# Mutating a minibinder against a bacterial thioredoxin-like domain

The target is a bacterial spermatogenesis-associated protein 20-like TRX domain-containing protein, or possibly one domain of it. Its binding site combines exposed strands, neighbouring loops and a helical flank, with a largely hydrophobic centre and charged edges.

Target sequence: MKKLALLAFLAINLFAAEVAWNDTYEQAQAKAKKESKPLMVLITSEQCRWCRKFEATTLQDEDVITKLNTKFVSVHVTRDKSNYPKNLTAKMVPMHYFLNGEGKVIYSIPGYWPADDYQSILDDALRKTKK

Starting binder, 73 residues: GPFERLSSREYRELMREFREALQEWMEEIEEYDDDVDEEEFYSEAREIIRRFFGDEGGYEELAERFPSFFPPQ

Here is the predicted structure of the unmutated complex.
Amino acid sequence: MKKLALLAFLAINLFAAEVAWNDTYEQAQAKAKKESKPLMVLITSEQCRWCRKFEATTLQDEDVITKLNTKFVSVHVTRDKSNYPKNLTAKMVPMHYFLNGEGKVIYSIPGYWPADDYQSILDDALRKTKK
Amino acid sequence: GPFERLSSREYRELMREFREALQEWMEEIEEYDDDVDEEEFYSEAREIIRRFFGDEGGYEELAERFPSFFPPQ
Repeated sequence: MKKLALLAFLAINLFAAEVAWNDTYEQAQAKAKKESKPLMVLITSEQCRWCRKFEATTLQDEDVITKLNTKFVSVHVTRDKSNYPKNLTAKMVPMHYFLNGEGKVIYSIPGYWPADDYQSILDDALRKTKK
Repeated sequence: GPFERLSSREYRELMREFREALQEWMEEIEEYDDDVDEEEFYSEAREIIRRFFGDEGGYEELAERFPSFFPPQ
């Protein structure tokens, strides 16, 4: 019994160490409004070297994951494929939008950012949300 | 390079001001959405980077620091 509980605990921790993506923009916006949290929208494309690097490095950082999962509602959309508001343009990918619970853009920034910078970006977005 | 002579506090302040400039520029694009194409978008973003970090021996250092803004040489 104790060995089985330890294995289940380890499995749960491994699975929980990732960003909690919502399935669609619409679901994420509704959840952000309900929970009174900012919405983070990550826009990528399929042919995007720096999107892949961002997903493989910055989004694997434990502190980034923790902040996204506790302070934001997060959704990932693919440019020109996913259903999301047209005003969220992405001339450079990866592109990052932060919206309030009413769907208004409160902060946005283009490009690949390593984990330390992205933590600062998340803090900037949180400060703008509280205004 | 532009990063070698700054204290940690000066670097963090510079980076905050740079991020604010990028964000303000993004607000302008979002508000006045006109004929800015992808190439022009990249050119404008690099101009902002040059404004904060200059070009004094810095292109390779800037490309390492902000790689998505500077394609490989």

All structures and changes in binding described here come from computation, not measurement. Each trial mutates the incumbent, the best binder so far, and is compared with it.

## Trial 1: Phe41 to Tyr, Ser68 to Arg

Together, Phe41 to Tyr and Ser68 to Arg are predicted to impair binding severely, and no reliable complex emerges. In the incumbent, Phe41 of helix 2 rests on the target's Lys91, Met92 and Pro110. Ser68, in the C-terminal loop, touches the target's Trp50, Gly111 and Tyr112 and hydrogen-bonds to the Tyr112 backbone. Either enlargement could be responsible.

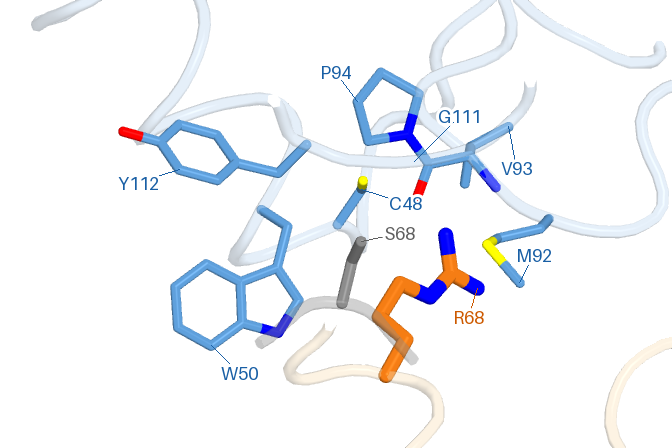
Ser68 to Arg, overlaid on the earlier pose near target Trp50, Gly111 and Tyr112, with the old side chain gray, the new orange and the target blue. These views use one predicted model apiece and draw its polar contacts as dashes; the text goes by what most predictions agree on, which may be fewer bonds.

## Trial 2: Glu38 to Ser, Phe41 to Asp

With Glu38 to Ser and Phe41 to Asp, computed binding goes down sharply. Glu38 only grazes the target's Lys91, whereas Phe41 covers a greasy patch, and neither replacement holds a contact. Binder Val36 also loses its backbone hydrogen bond to Lys91. Exchanging the ring for a carboxylate is the likelier cause.

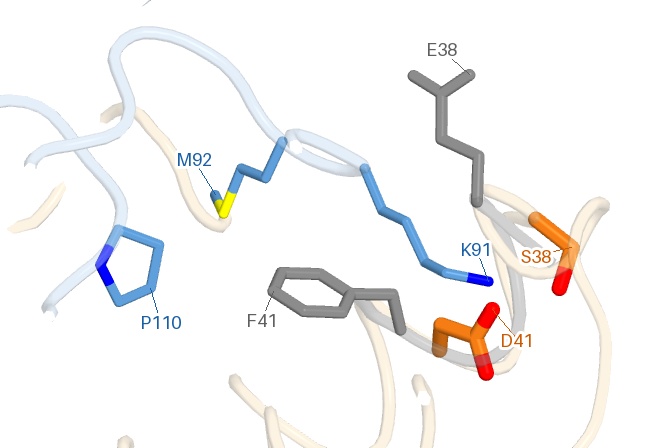
Phe41 to Asp and Glu38 to Ser beside target Lys91, Met92 and Pro110.

## Trial 3: Phe18 to Arg, Glu27 to Lys

Predicted binding is far weaker after Phe18 to Arg and Glu27 to Lys, both in helix 1, and the binder's placement becomes uncertain. Phe18 normally lies against the target's Trp113, while Glu27 brushes its Lys128. Lost aromatic packing, new charge repulsion or both may contribute.

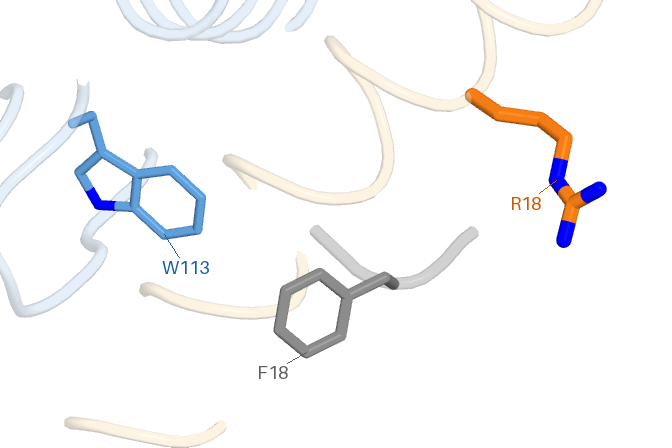
Phe18 to Arg, overlaid on the earlier pose beside target Trp113.

## Trial 4: Leu22 to Ala, Glu38 to Pro

Leu22 to Ala with Glu38 to Pro is predicted to impair binding greatly, leaving no dependable pose. Leu22 reaches from helix 1 to the target's Ile109 and Trp113. Alanine could leave a cavity there, but proline could also distort helix 2.

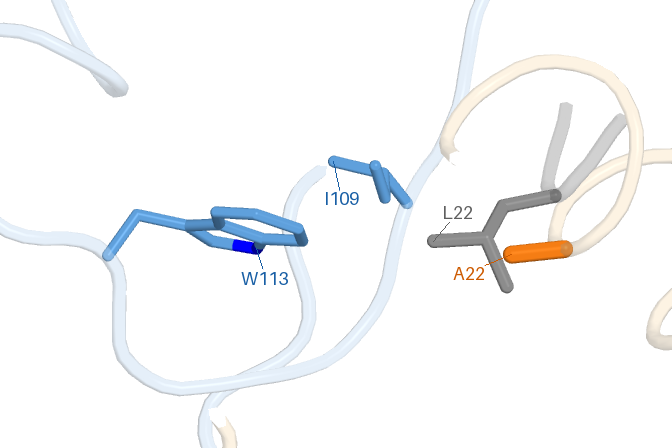
Leu22 to Ala beside target Ile109 and Trp113.

## Trial 5: Ser68 to Glu

Ser68 to Glu alone sends computed binding steeply down, with no trustworthy docking. Serine fits closely between the target's Trp50 and Tyr112, where a longer, charged side chain is probably hard to accommodate.

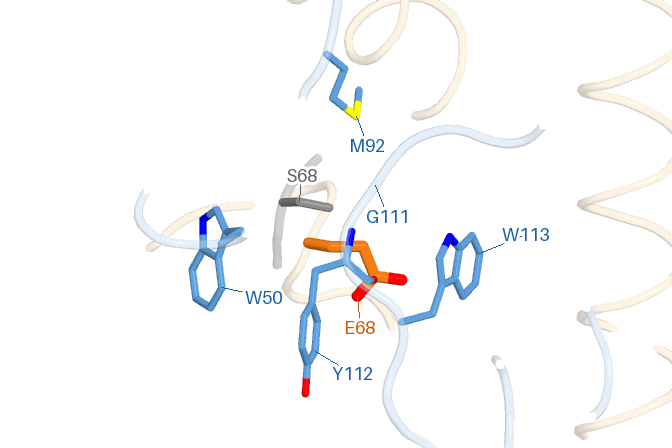
Ser68 to Glu, overlaid on the earlier pose near target Trp50, Gly111 and Tyr112.

## Trial 6: Phe41 to Met

Predicted binding is much weaker with Phe41 to Met, and the pose is unresolved. Methionine is still hydrophobic, so the patch at target Met92 and Pro110 seems to need the broad, rigid face of a ring.

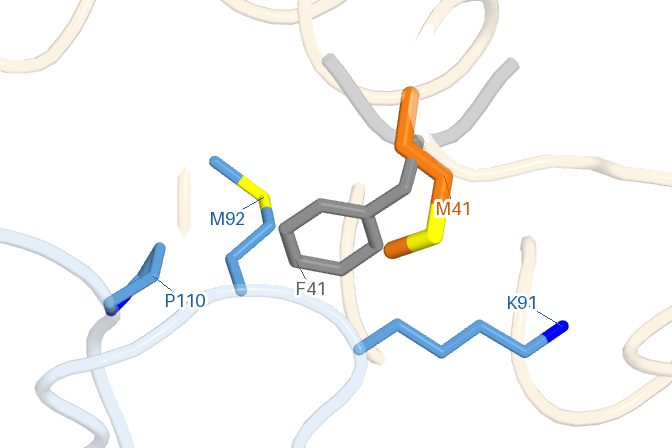
Phe41 to Met beside target Lys91, Met92 and Pro110.

## Trial 7: Glu30 to Ile, Asp34 to Glu

Glu30 to Ile with Asp34 to Glu is predicted to improve binding, and this variant becomes the incumbent. Position 30, in helix 1, trades a hydrogen bond to the target's Ser108 for packing against its Tyr97 and Val105. Binder Met26 also gains contact with target Tyr97, and Phe41 with target Met95. Loop position 34 stays clear of the target, so wider hydrophobic burial by Ile30 is the plausible explanation, although neither mutation is tested alone.

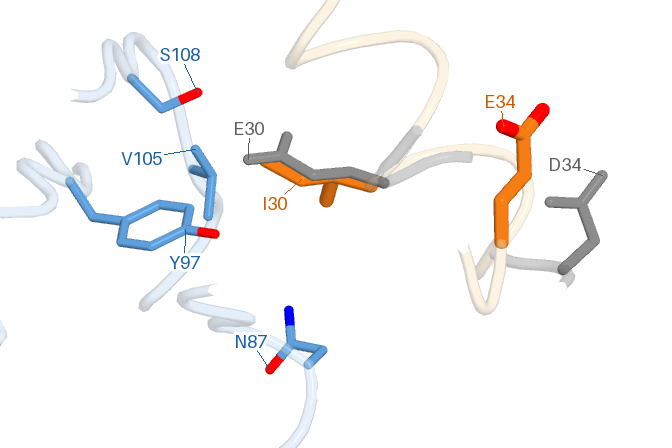
Glu30 to Ile and Asp34 to Glu with target Tyr97, Val105 and Ser108.

## Trial 8: Leu22 to Phe, Ser68 to Ala

Computed binding drops heavily with Leu22 to Phe and Ser68 to Ala, and no convincing complex forms. Phenylalanine adds bulk near the target's Ile109 and Trp113, while alanine removes a hydroxyl beside its Tyr112 backbone. This trial cannot separate the effects.

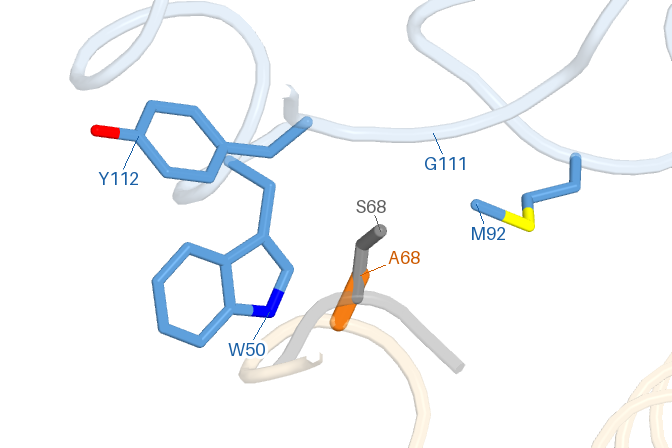
Ser68 to Ala beside target Trp50, Gly111 and Tyr112.

## Trial 9: Gln23 to Thr, Arg65 to His

Predicted binding is essentially unchanged by Gln23 to Thr and Arg65 to His, so the incumbent stays. Thr23, in helix 1, keeps contact with the target's Tyr107 and adds its Ile109. In helix 3, His65 gives up the salt bridge to target Asp117, and nearby Phe66 leaves target Trp113. Gains and losses may cancel, or each may matter little.

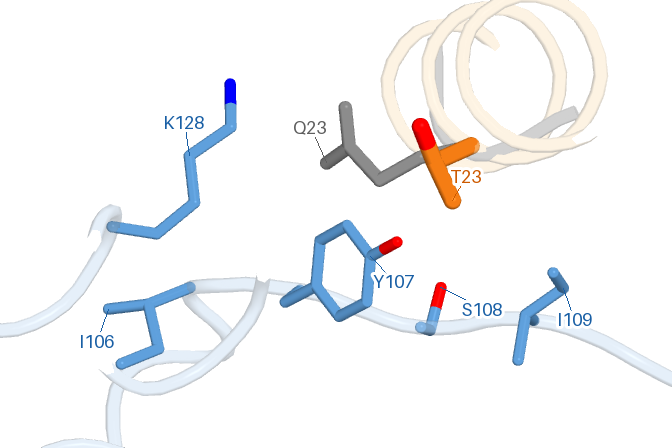
Gln23 to Thr near target Tyr107 and Ile109.

## Trial 10: Pro67 to Gln, Phe69 to Asp

Pro67 to Gln and Phe69 to Asp are together predicted to impair binding badly, leaving the pose in doubt. Pro67 leans on the target's Trp50 and Tyr112, and Phe69 nestles among its Met92, Pro110, Gly111 and Trp113. Both replacements bring polar groups to nonpolar contacts, and losing proline may loosen the loop.

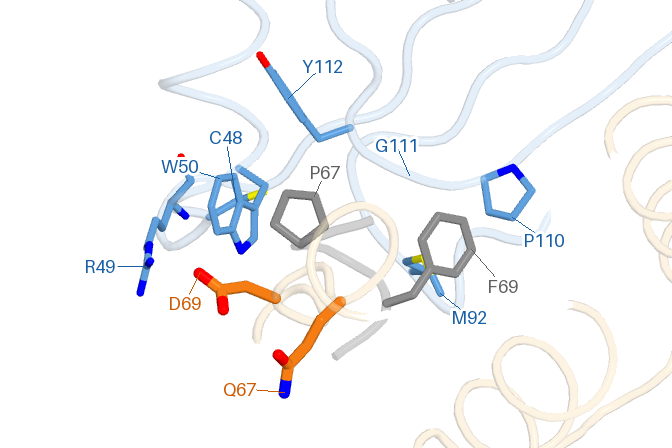
Phe69 to Asp and Pro67 to Gln, overlaid on the earlier pose near target Trp50, Met92 and Pro110.

## Trial 11: Ser68 to Asn

Ser68 to Asn leaves computed binding about level and is not retained. Asparagine preserves serine's contacts, including the hydrogen bond to the target's Tyr112 backbone, and also touches its Met92, though binder Met26 loses target Tyr97. A compact, neutral, polar residue appears to suit position 68.

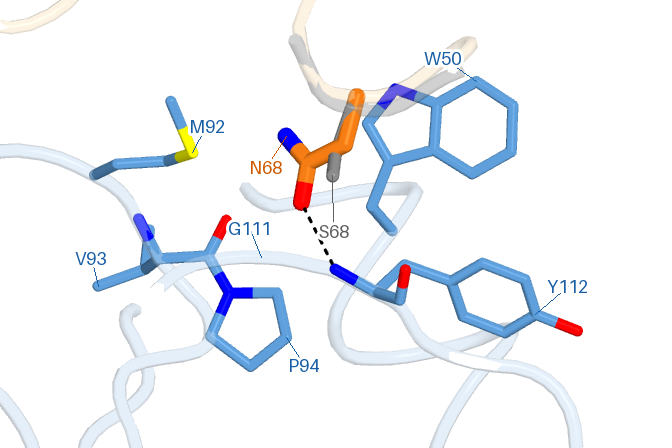
Ser68 to Asn among target Trp50, Met92, Gly111 and Tyr112.

## Trial 12: Met15 to Asn

After Met15 to Asn, predicted binding is far weaker and the complex cannot be placed reliably. Met15 only skims the target's Trp113 and Asp117, so its contacts do not explain the loss. Asparagine, a poor helix former, might destabilise helix 1.

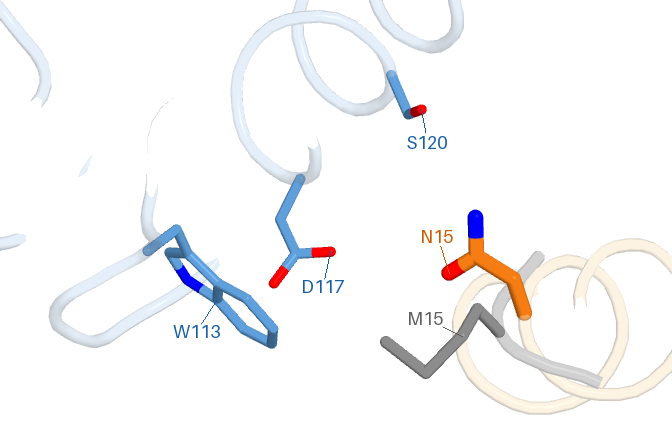
Met15 to Asn, overlaid on the earlier pose near target Trp113, Asp117 and Ser120.

## Trial 13: Phe69 to Leu

Phe69 to Leu brings computed binding down drastically, with no credible pose. Leucine stays nonpolar but presumably cannot span the surface from target Met92 to Trp113 as the ring does.

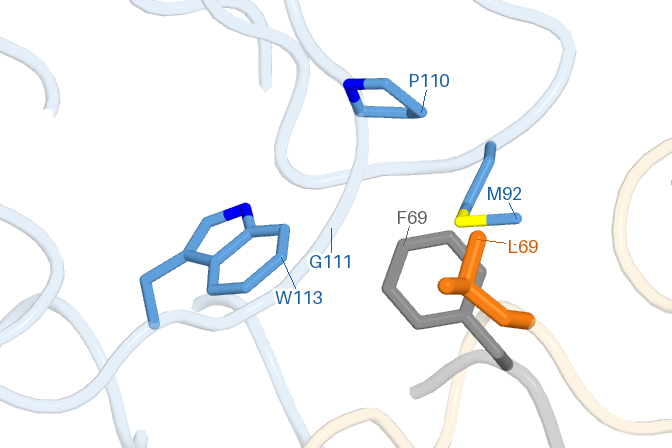
Phe69 to Leu, overlaid on the earlier pose among target Met92, Pro110, Gly111 and Trp113.

## Trial 14: Leu22 to Phe

On its own, Leu22 to Phe is predicted to impair binding. The ring keeps the target's Ile109 and Trp113 and adds its Pro110, and binder Gln23 gains a hydrogen bond to the target's Ser108 backbone. However, binder Arg19 loses target Ile109 and Met26 loses target Tyr97, suggesting that the bulk shifts helix 1. The larger loss in trial 8 therefore implicates Ala68 as well.

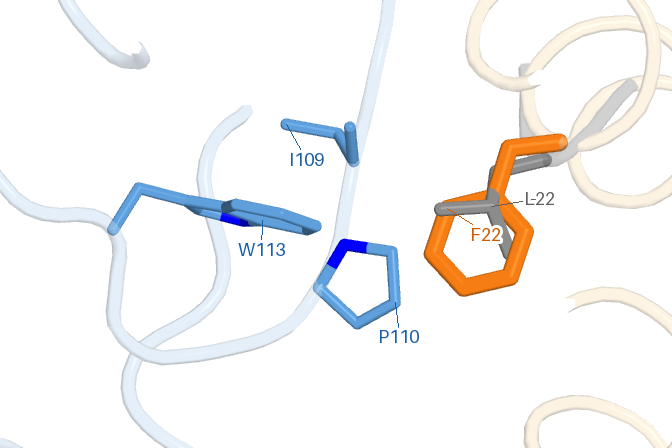
Leu22 to Phe against target Ile109, Pro110 and Trp113.

## Trial 15: Phe41 to Tyr, Ser68 to Glu

Predicted binding is much weaker for Phe41 to Tyr with Ser68 to Glu, and the docking is uncertain. Tyrosine brings a hydroxyl toward the target's Met92 and Met95, but glutamate beside its Trp50 was enough for a large loss in trial 5. Tyrosine's own effect remains unknown.

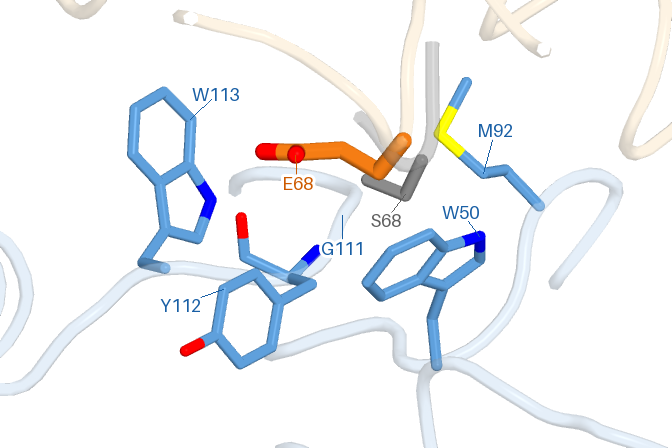
Ser68 to Glu, overlaid on the earlier pose near target Trp50, Met92 and Tyr112.

## Trial 16: Pro71 to Asp

Pro71 to Asp is predicted to improve binding greatly and joins Ile30 and Glu34 in the incumbent. Proline, in the C-terminal loop, makes no lasting contact. Aspartate forms a salt bridge with the target's Arg49 and a backbone hydrogen bond with its Trp50. These probably anchor the tail, the carboxylate complementing a previously unused positive charge.

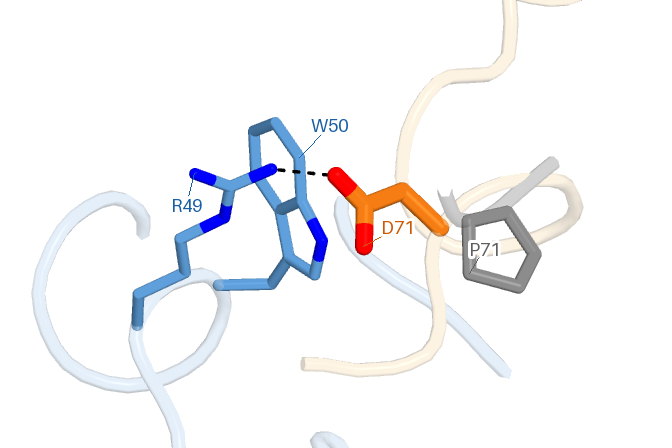
Pro71 to Asp beside target Arg49 and Trp50.

## Trial 17: Ser68 to Lys

Computed binding falls a long way with Ser68 to Lys, and no secure pose remains. Like glutamate, lysine is long and charged, so the space by target Trp50 and Tyr112 seems to reject such residues whatever their sign.

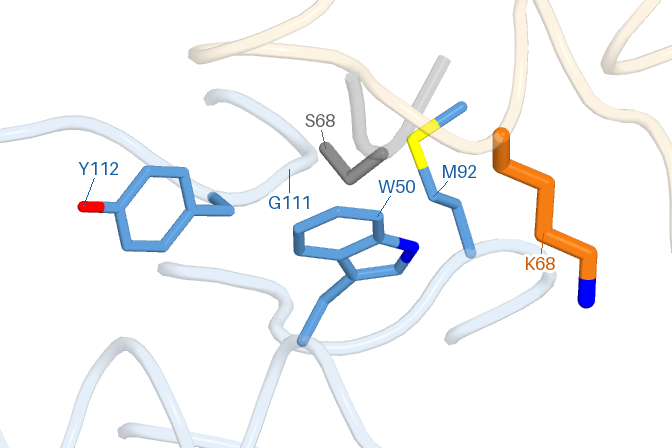
Ser68 to Lys, overlaid on the earlier pose near target Trp50, Gly111 and Tyr112.

## Trial 18: Leu22 to Trp

Leu22 to Trp makes predicted binding far weaker. The indole touches the target's Ile109 and Pro110 but loses leucine's contact with its Trp113. The penalty exceeds phenylalanine's, consistent with limited room.

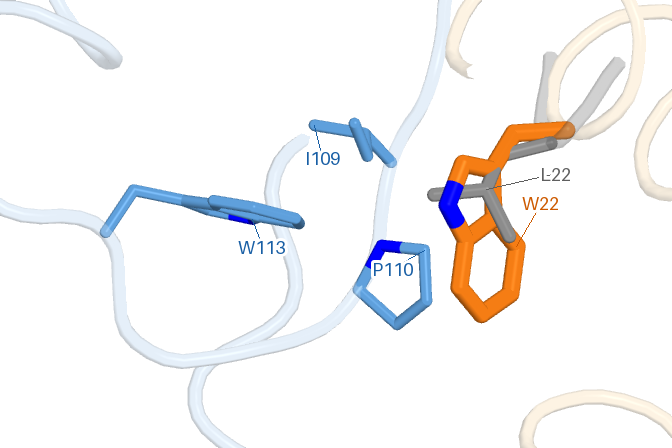
Leu22 to Trp near target Ile109, Pro110 and Trp113.

## The final design

The best design carries Glu30 to Ile, Asp34 to Glu and Pro71 to Asp. Its interface is modelled with confidence, and its predicted binding is far stronger than that of the starting binder.

Final sequence: GPFERLSSREYRELMREFREALQEWMEEIIEYDEDVDEEEFYSEAREIIRRFFGDEGGYEELAERFPSFFDPQ

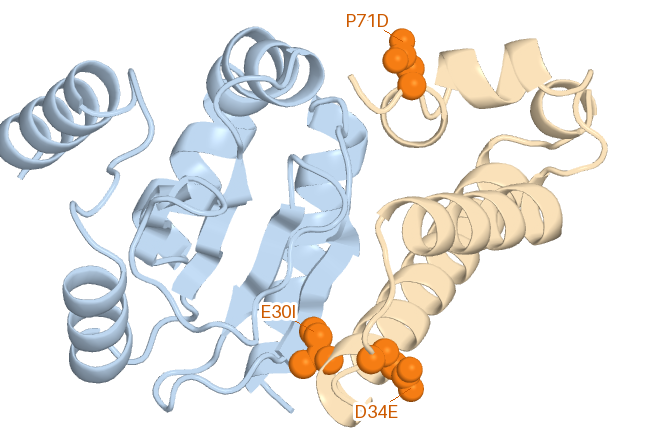
The final complex, with the target pale blue, the binder pale orange and the mutated side chains as orange spheres.

## What the target wants from a binder

The predictions favor a closely fitted hydrophobic centre. Phenylalanines at binder positions 41 and 69 cover the target's Met92 and Pro110, and Leu22 suits its Ile109 and Trp113. Binder Phe18, Met26 and Pro67 add further packing, though none is tested alone. Position 68 favors serine or asparagine, which hydrogen-bond to the target's Tyr112 backbone.

At the edges, the predictions favor aspartate at binder position 71, facing target Arg49, and probably isoleucine at 30, against target Tyr97. Binder Arg19 keeps a salt bridge to target Asp124, while positions 23 and 65 tolerate at least one joint change.

The predictions disfavor long charged residues at binder position 68, aromatic bulk at 22, asparagine at 15, and replacing the rings at 41 or 69, even with the hydrophobic methionine or leucine respectively.